A tyrosine on one of this target's helices makes a useful landmark, since two loops of the starting binder meet at its ring. The target is a flavin reductase from Micromonosporaceae, possibly just one domain of it, and the binder is a 124-residue nanobody. Every structure and outcome here is computed, so each statement about binding is a model's prediction, with no measurement behind it.

Target sequence: MSGSRSHIPSRPLWYCHSCPGVPWPCPPARASLLAEYADDRTALAVYLGSNLYEALADLHRLRPNPGPDAAAVFARFLAWAVPPRAPYWPEGEPSRNQRP

Starting nanobody: QVQLVESGGGLVQAGDSLRLACAASGITVNSYSMGWFRQAPGKEREYIARIGPITGRTYYADSVKGRYTISRDNAKNTAYLQMNSLKPEDTANYYCAATKLPGSTTRPEDYQYWGQGTQVTVSS

The two are predicted to dock like this:
């Protein structure tokens, strides 16, 4: 019997299979992704970029005019995992004054 | 459309080795978790192994640990299962599966796409 906790995307719209009406990655999927890649943020970014690419292609195929909003799809698939600009960079850069 | 096609099954003797392949189209194996399951007649599908996206971290069921090795070749868009020291109880239909879930998932319902299976028969 399928579990209610299988948070996989349903293509081509990429909604969560287990969360009615919720875009994937849903909150449980995001938590799982962050945990799986806790020690390798580059791998996380590459993985999320692959999802973004696939999703943009699927959504464009479904509605090519006007096409998907790339900024919105980026925010949905990747931006939540990229840390906001911070007053310091924890990976050993001694001075970073980058604030959005 | 996503397609997973298994190959490499057959009849072998106990103690033999066999290499299964799962050729994928419609997905990139590097960006999916690829898994292998098996099913003997009258039994539920049994998790065997998986390889995670990007980093390629591997996981194995206890029943096959040390005997089976999962791998992938991103250039051929293919996942593999090397099976060594085969036993008659390894006789089953072997299925390749794929999912976007990157963690250690062992349930068939966690997998989005499935192949048709390839039969492995190990005689004593």
């Amino acid at each position: 019997m399928s579990g209610s906790r299988s948070h996989i995307p349903s293509r081509p719209l990429w909604y969560c299979h287990s969360c009615p009406g919720v875009p994937w990655p849903c909150p449980p999927a995001r938590a799982s992704l962050l945990a799986e890649y806790a020690d390798d943020r580059t791998a996380l970014a590459v993985y999320l970029g692959s999802n973004l690419y696939e999703a943009l292609a699927d959504l464009h195929r479904l509605r090519p005019n006007p096409g998907p909003d790339a900024a919105a799809v980026f925010a949905r698939f990747l931006a939540w995992a990229v840390p906001p600009r911070a007053p310091y960079w924890p990976e050993g850069e001694p001075s970073r004054n980058q604030r959005p | 459309q996503v397609q997973l096609v298994e190959s490499g099954g057959g009849l072998v003797q106990a103690g033999d080795s066999l290499r299964l392949a799962c050729a994928a189209s419609g997905i990139t194996v590097n960006s999916y978790s690829m898994g292998w399951f098996r099913q003997a007649p009258g039994k539920e599908r049994e998790y065997i192994a998986r390889i995670g996206p990007i980093t390629g971290r591997t996981y194995y069921a206890d029943s096959v640990k040390g005997r089976y090795t999962i791998s992938r070749d991103n250039a051929k868009n293919t996942a593999y299962l090397q099976m060594n020291s085969l036993k008659p109880e390894d006789t089953a239909n072997y299925y390749c599966a794929a999912t976007k879930l990157p963690g250690s998932t062992t349930r068939p319902e966690d997998y989005q796409y499935w192949g048709q299976g390839t039969q492995v028969t190990v005689s004593s």

Numbering runs sequentially along each chain, without an antibody scheme. Target residues are marked as such, and all others belong to the nanobody.

The landmark is target Tyr47, touched by Pro53 and Ile54 from CDR2 and by Lys100 from CDR3. Around it lie a hydrophobic patch including target Leu33, Tyr37 and Val46, the acidic target residues Glu36, Asp39 and Glu54, and a loop near the target's N terminus. Each trial modifies the running best and is compared with it, beginning with the starting nanobody.

Trial 1 puts asparagine in place of Thr55, glycine in place of Leu101 and isoleucine in place of Pro102. The design ranks higher and becomes the running best. Asn55 settles against target Tyr37, which threonine only grazed. Ile102 keeps proline's contacts with target Leu33 and Glu36, and trades target Tyr37 for Ser32 and Tyr47. Gly101 gives up the packing on target Ile8. A more flexible CDR3 may seat the branched isoleucine better, but no single replacement can take the credit.

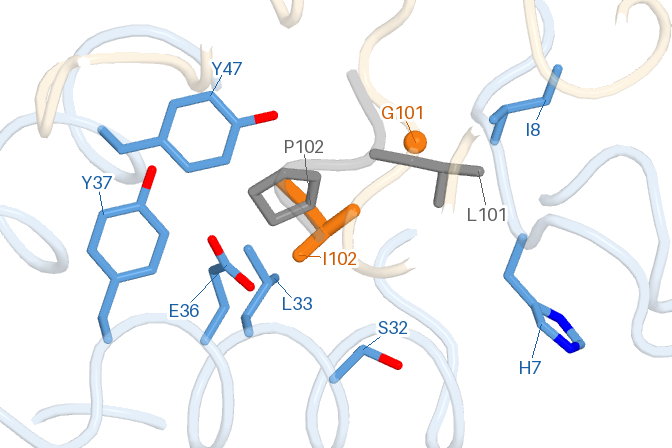
Isoleucine in place of Pro102 and glycine in place of Leu101 near target Ile8, Leu33, Glu36 and Tyr47, with old side chains gray, new ones orange and target residues blue. In every panel, a dashed line is a polar contact in that particular model; the text goes by what most predictions agree on, which may be fewer bonds.

Trial 2 tries alanine in place of Lys100, glutamine in place of Arg107 and histidine in place of Asp110, and the modelled interaction gets weaker. Lysine lays its carbon chain against target Pro9 and Tyr47, hydrogen bonds to target Asn51 and forms a salt bridge with target Glu54. Alanine has neither the reach nor the charge for this. The other replacements cost hydrogen bonds to target Ser4 and Ser6, so the blame may be shared.

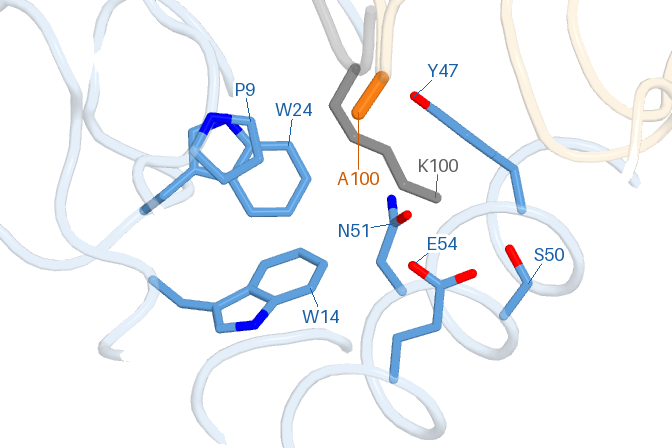
Alanine in place of Lys100, with target Pro9, Tyr47, Asn51 and Glu54.

Trial 3 has tyrosine in place of Ser31, phenylalanine in place of Asn55, valine in place of Lys100 and methionine in place of Ile102. It ranks far lower. The model cannot place this nanobody with confidence, so there are no new contacts to interpret. Valine cannot supply lysine's salt bridge, and two added aromatic rings might crowd the interface, but these explanations are guesses.

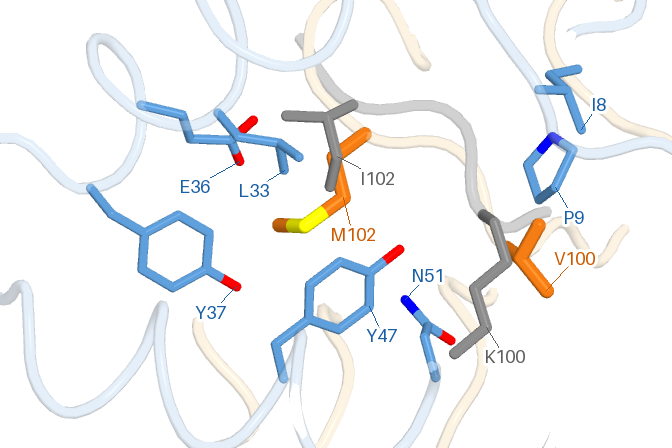
Valine in place of Lys100 and methionine in place of Ile102, with target Pro9, Leu33, Tyr47 and Asn51.

With valine in place of Ile27, isoleucine in place of Asn55 and valine in place of Asp110, trial 4 is predicted to be harmful. Position 27 makes no lasting contact either way, and Ile55 still rests on target Tyr37. Val110 packs against target Ser6 and Ile8 but cannot keep aspartate's hydrogen bond to the serine. Elsewhere, Ile54 slips off target Val46 and Lys100 stops packing on target Tyr47. The added hydrophobic contact apparently fails to cover these losses.

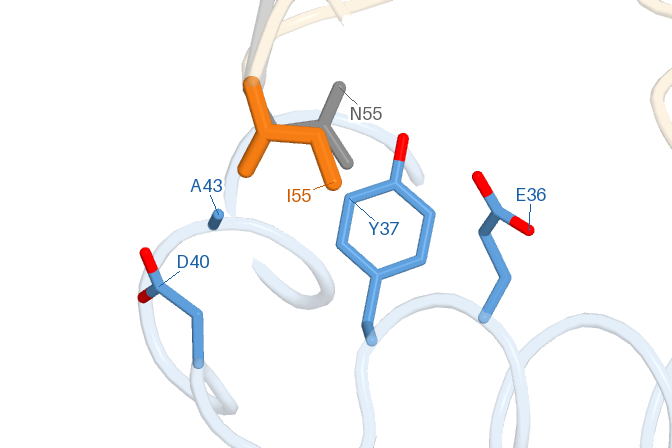
Isoleucine in place of Asn55, with target Glu36, Tyr37, Asp40 and Ala43.

Trial 5 makes one replacement, phenylalanine in place of Tyr111, and the predicted effect is positive. It joins the running best. Neither ring has a steady contact with the target, so the local contacts do not explain the gain. Arg57 acquires a salt bridge with target Glu36 while Ile102 leaves target Tyr47, which could mean that removing the hydroxyl shifts the loops indirectly.

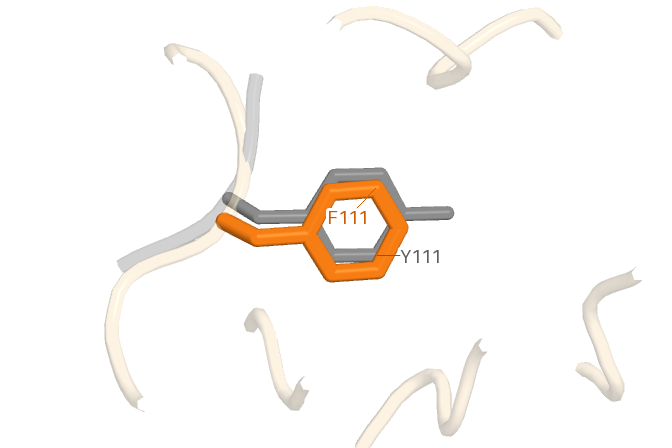
Phenylalanine in place of Tyr111, with no target residue close enough to be drawn.

Trial 6 combines serine in place of Asn30, threonine in place of Ser31, threonine in place of Asn55 and leucine in place of Lys100. The modelled interaction gets much weaker. Leu100 packs on target Pro9 and Trp14 and keeps the backbone hydrogen bond to target Tyr47, but the polar links to target Asn51 and Glu54 are gone. This suggests that a hydrophobic chain does only part of lysine's job. Thr55 also loses target Tyr37, while Thr31 gains a contact with target Ser50.

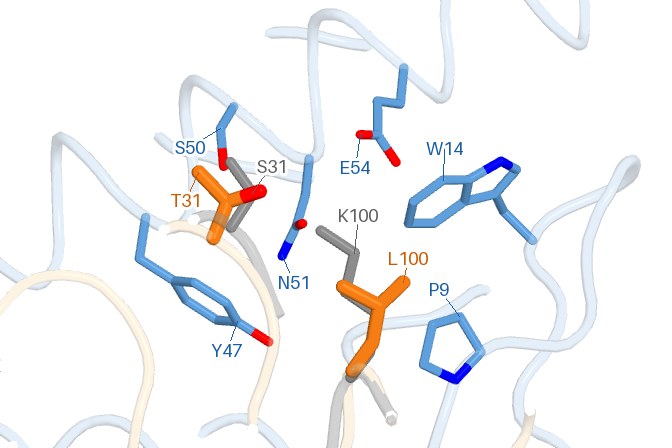
Leucine in place of Lys100 and threonine in place of Ser31, with target Pro9, Trp14, Ser50 and Glu54.

Trial 7 brings phenylalanine in place of Pro53, histidine in place of Arg107 and phenylalanine in place of Gln112. The predicted effect is strongly negative. Phe53 still touches target Tyr47, but the backbone hydrogen bond to target Tyr37 disappears, perhaps because proline held the loop in shape. Phe112 packs on target Ile8 and Pro9, yet lacks the amide that bonded to that proline's backbone. His107 loses target Ser4, and new salt bridges from Glu109 and Asp110 to target Arg5 do not rescue the design.

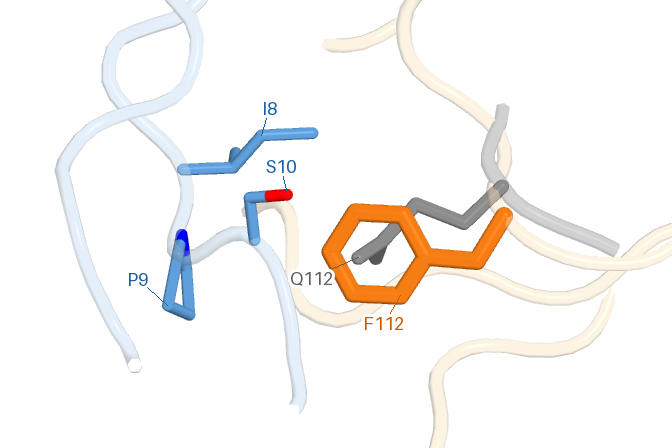
Phenylalanine in place of Gln112, with target Ile8, Pro9 and Ser10.

Trial 8 uses serine in place of Asn30, alanine in place of Ser33, leucine in place of Gly52 and leucine in place of Thr105. The set is predicted to be helpful, and all of it is carried forward. Leu52 packs against target Glu36, where glycine offered no side chain; a glutamate's carbon stem can take such a contact while its charged tip stays available. Tyr59 now packs there too, and Arg57 adds a salt bridge to target Asp39. Leu105 hydrogen bonds to target Ser6 through its backbone, whereas positions 30 and 33 stay off the target. Closer packing around the glutamate is a plausible cause, though it is not tested alone.

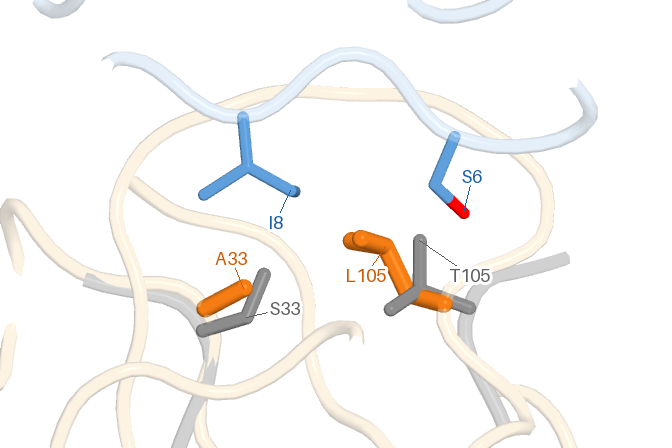
Leucine in place of Thr105 and alanine in place of Ser33, with target Ser6 and Ile8.

Trial 9, with glycine in place of Asn55, serine in place of Arg57 and phenylalanine in place of Ile102, ranks lower. In the running best, Asn55 and Arg57 both hydrogen bond to the backbone of target Glu36. Glycine loses that bond and the packing on target Tyr37. Serine still bonds to the glutamate but cannot form salt bridges with it or with target Asp39. Phe102 keeps most of isoleucine's contacts, exchanging target Ala29 for Tyr37, so the CDR2 losses look the likelier cause.

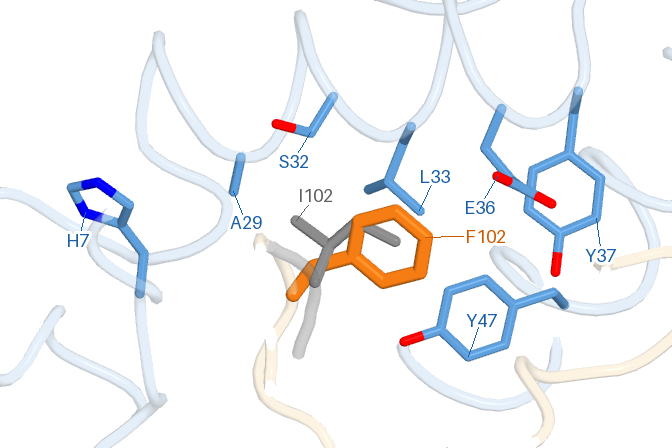
Phenylalanine in place of Ile102, with target Ala29, Leu33, Glu36 and Tyr37.

Trial 10 tests tyrosine in place of Leu105 alone, and the modelled interaction weakens. Tyrosine makes more direct contact, packing on target Ser6 and Ile8 and bonding to the backbone of target His7. However, leucine's backbone bond to target Ser6 goes, as do Ile102's backbone pairing with target His7 and its contact with target Ala29. The ring seems to win its contacts by displacing the rest of the loop.

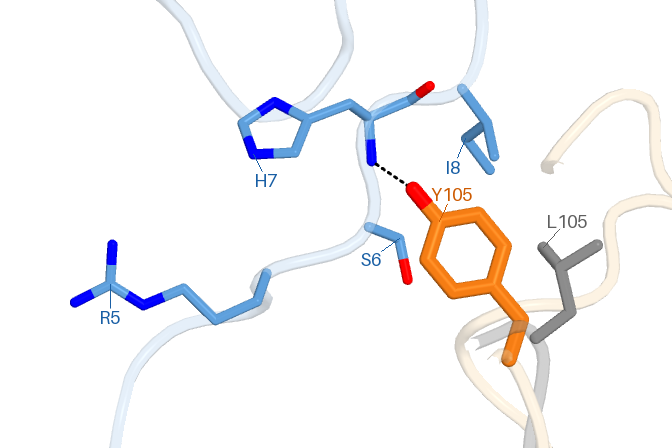
Tyrosine in place of Leu105, with target Ser6, His7 and Ile8.

In trial 11, proline in place of Ile102 is predicted to be harmful. Proline still packs on target Ala29, Ser32 and Leu33, and adds target Trp24. It has no backbone NH to donate, which may explain why the pairing with target His7 vanishes. It also leaves target Glu36, as do Tyr59 and the Arg57 salt bridge, so isoleucine may help organize both sides of its position.

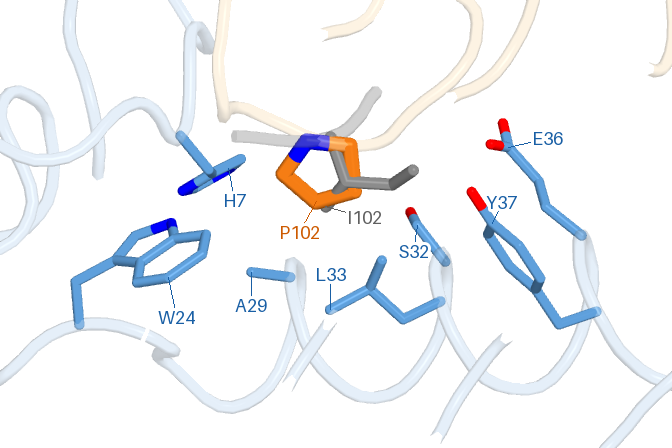
Proline in place of Ile102, with target His7, Trp24, Leu33 and Glu36.

Trial 12 takes glycine in place of Leu52, lysine in place of Arg57 and proline in place of Ile102. The predicted effect is negative. All three positions lose contact with target Glu36, and so does Tyr59. Lysine keeps the salt bridge to target Asp39, but its single amine does not span both acids as arginine's broader group does. Since proline alone already ranks lower, the cost of the other replacements is uncertain.

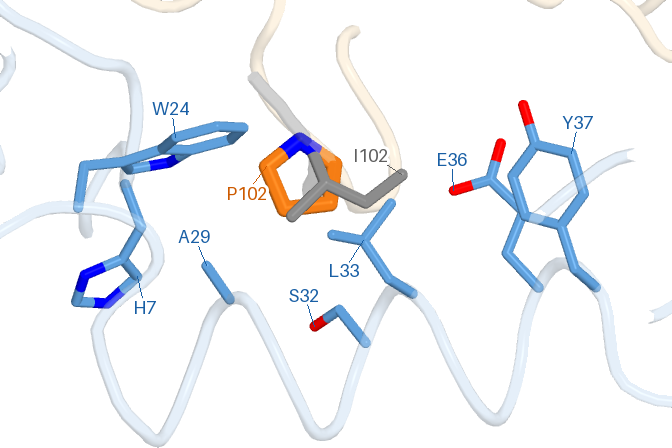
Proline in place of Ile102, with target His7, Ala29, Ser32, Leu33 and Glu36.

Trial 13 adds just a methyl group, with alanine in place of Gly103, and the design ranks lower. Neither residue does more than brush the target. Yet Ile102 loses target His7 and Ala29, and Ser104 loses its side-chain hydrogen bond to target Ser6. Glycine probably permits a backbone shape or close approach that its neighbours depend on.

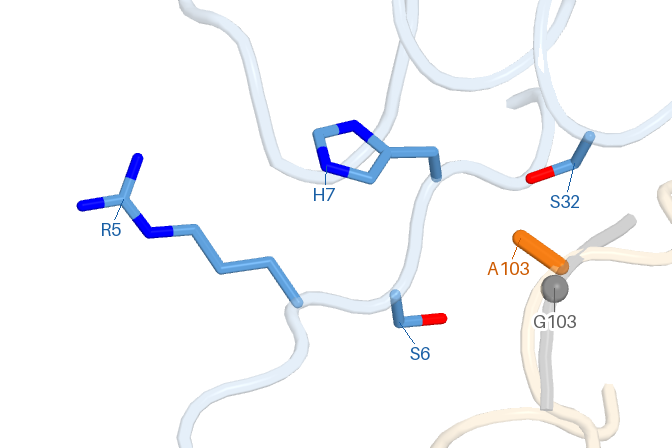
Alanine in place of Gly103, with target Arg5, Ser6, His7 and Ser32.

Trial 14 puts glycine in place of Leu52, arginine in place of Lys100 and proline in place of Leu105. The modelled interaction is weaker. Arginine preserves the salt bridge to target Glu54, but lacks lysine's hydrogen bonds to target Ser50 and Asn51 and its packing on target Tyr47. Tyr32 also loses target Arg11 and Glu54, so charge alone may not be enough at position 100. Gly52 and Pro105 both drop their target contacts, however, which keeps the cause open.

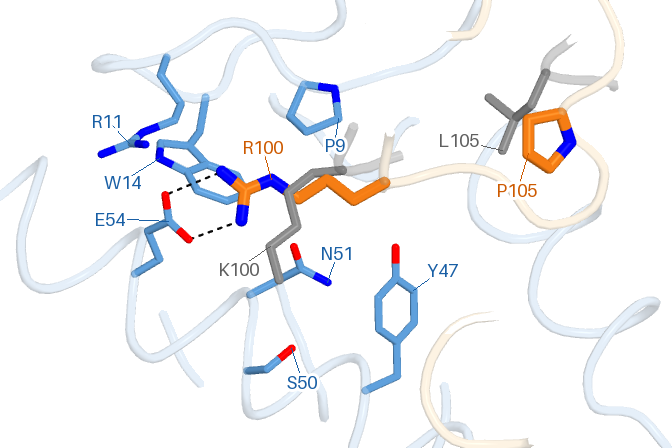
Arginine in place of Lys100 and proline in place of Leu105, with target Tyr47, Ser50, Asn51 and Glu54.

With valine in place of Ser31, aspartate in place of Asn55 and histidine in place of Ser104, trial 15 ranks much lower. Asp55 loses the hydrogen bond to target Glu36 and scarcely reaches target Tyr37. Unlike asparagine, it has no side-chain donor, and it brings negative charge to an acidic patch, where Arg57 now loses target Asp39. His104 gives up serine's hydrogen bonds to target Ser6. Val31 gains packing on target Ser50, apparently to little avail.

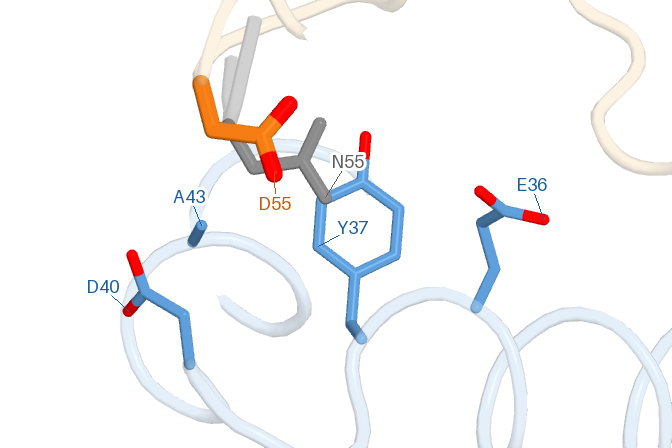
Aspartate in place of Asn55, with target Glu36, Tyr37 and Asp40.

Trial 16 introduces serine in place of Tyr32, glutamate in place of Arg57, proline in place of Ser104 and tyrosine in place of Arg107. It is predicted to be very harmful. Ser32 falls short of target Arg11 and Glu54, which tyrosine bonded to. Glu57 reverses the charge facing target Glu36 and Asp39, probably turning attraction into repulsion. Pro104 packs on target Arg5 and Ser6 but loses serine's hydrogen bonds. Tyr107's new hold on target Ser2 does not make up the difference.

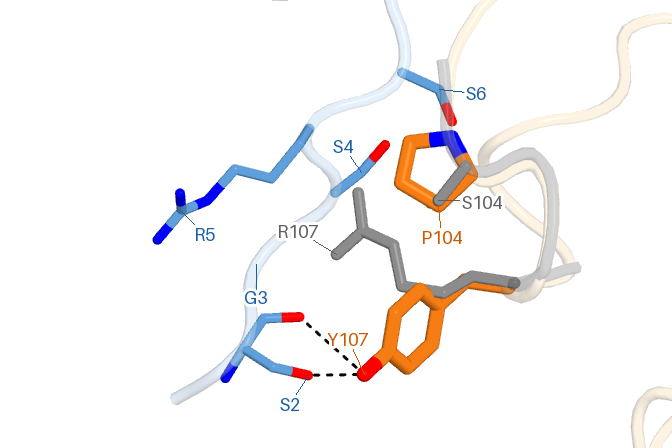
Proline in place of Ser104 and tyrosine in place of Arg107, with target Ser2, Arg5 and Ser6.

The best design overall is the one from trial 8, which ranks far higher than the start and has a confidently predicted interface. It carries the replacements Ser30, Ala33, Leu52, Asn55, Gly101, Ile102, Leu105 and Phe111.

Final nanobody: QVQLVESGGGLVQAGDSLRLACAASGITVSSYAMGWFRQAPGKEREYIARILPINGRTYYADSVKGRYTISRDNAKNTAYLQMNSLKPEDTANYYCAATKGIGSLTRPEDFQYWGQGTQVTVSS

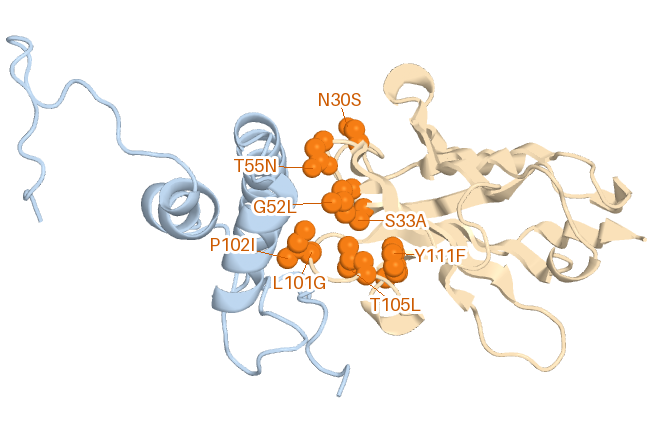
The whole final complex, with the target pale blue, the nanobody pale orange and side chains that differ from the start as orange spheres.

Against this target, the predictions favor a long, positively charged side chain at position 100. Lysine packs between target Pro9, Trp14 and Tyr47 and reaches target Ser50, Asn51 and Glu54, with Tyr32 also bonding to that glutamate. Every design without this lysine ranks lower, though each carries other replacements too.

In CDR2, the predictions favor Pro53 and Ile54 against target Tyr47, and a mixture of packing and polar bonds around target Glu36: hydrophobic Leu52, the neutral amide of Asn55, the hydroxyl of Tyr59 and the positive charge of Arg57, which also reaches target Asp39. In CDR3, they favor branched, hydrophobic Ile102 on target Leu33, followed by glycine at 103. Hydrogen bonds from Ile102, Ser104, Leu105, Asp110 and Gln112 hold the target's N-terminal loop, and phenylalanine is preferred at 111 for reasons that remain unclear.

The clearest things to avoid, because they are tested alone, are proline at 102, even a small side chain at 103 and tyrosine at 105. The combined trials also argue against acidic residues at 55 or 57, and against giving up hydrogen bonds to the target's N-terminal loop for extra hydrophobic contact.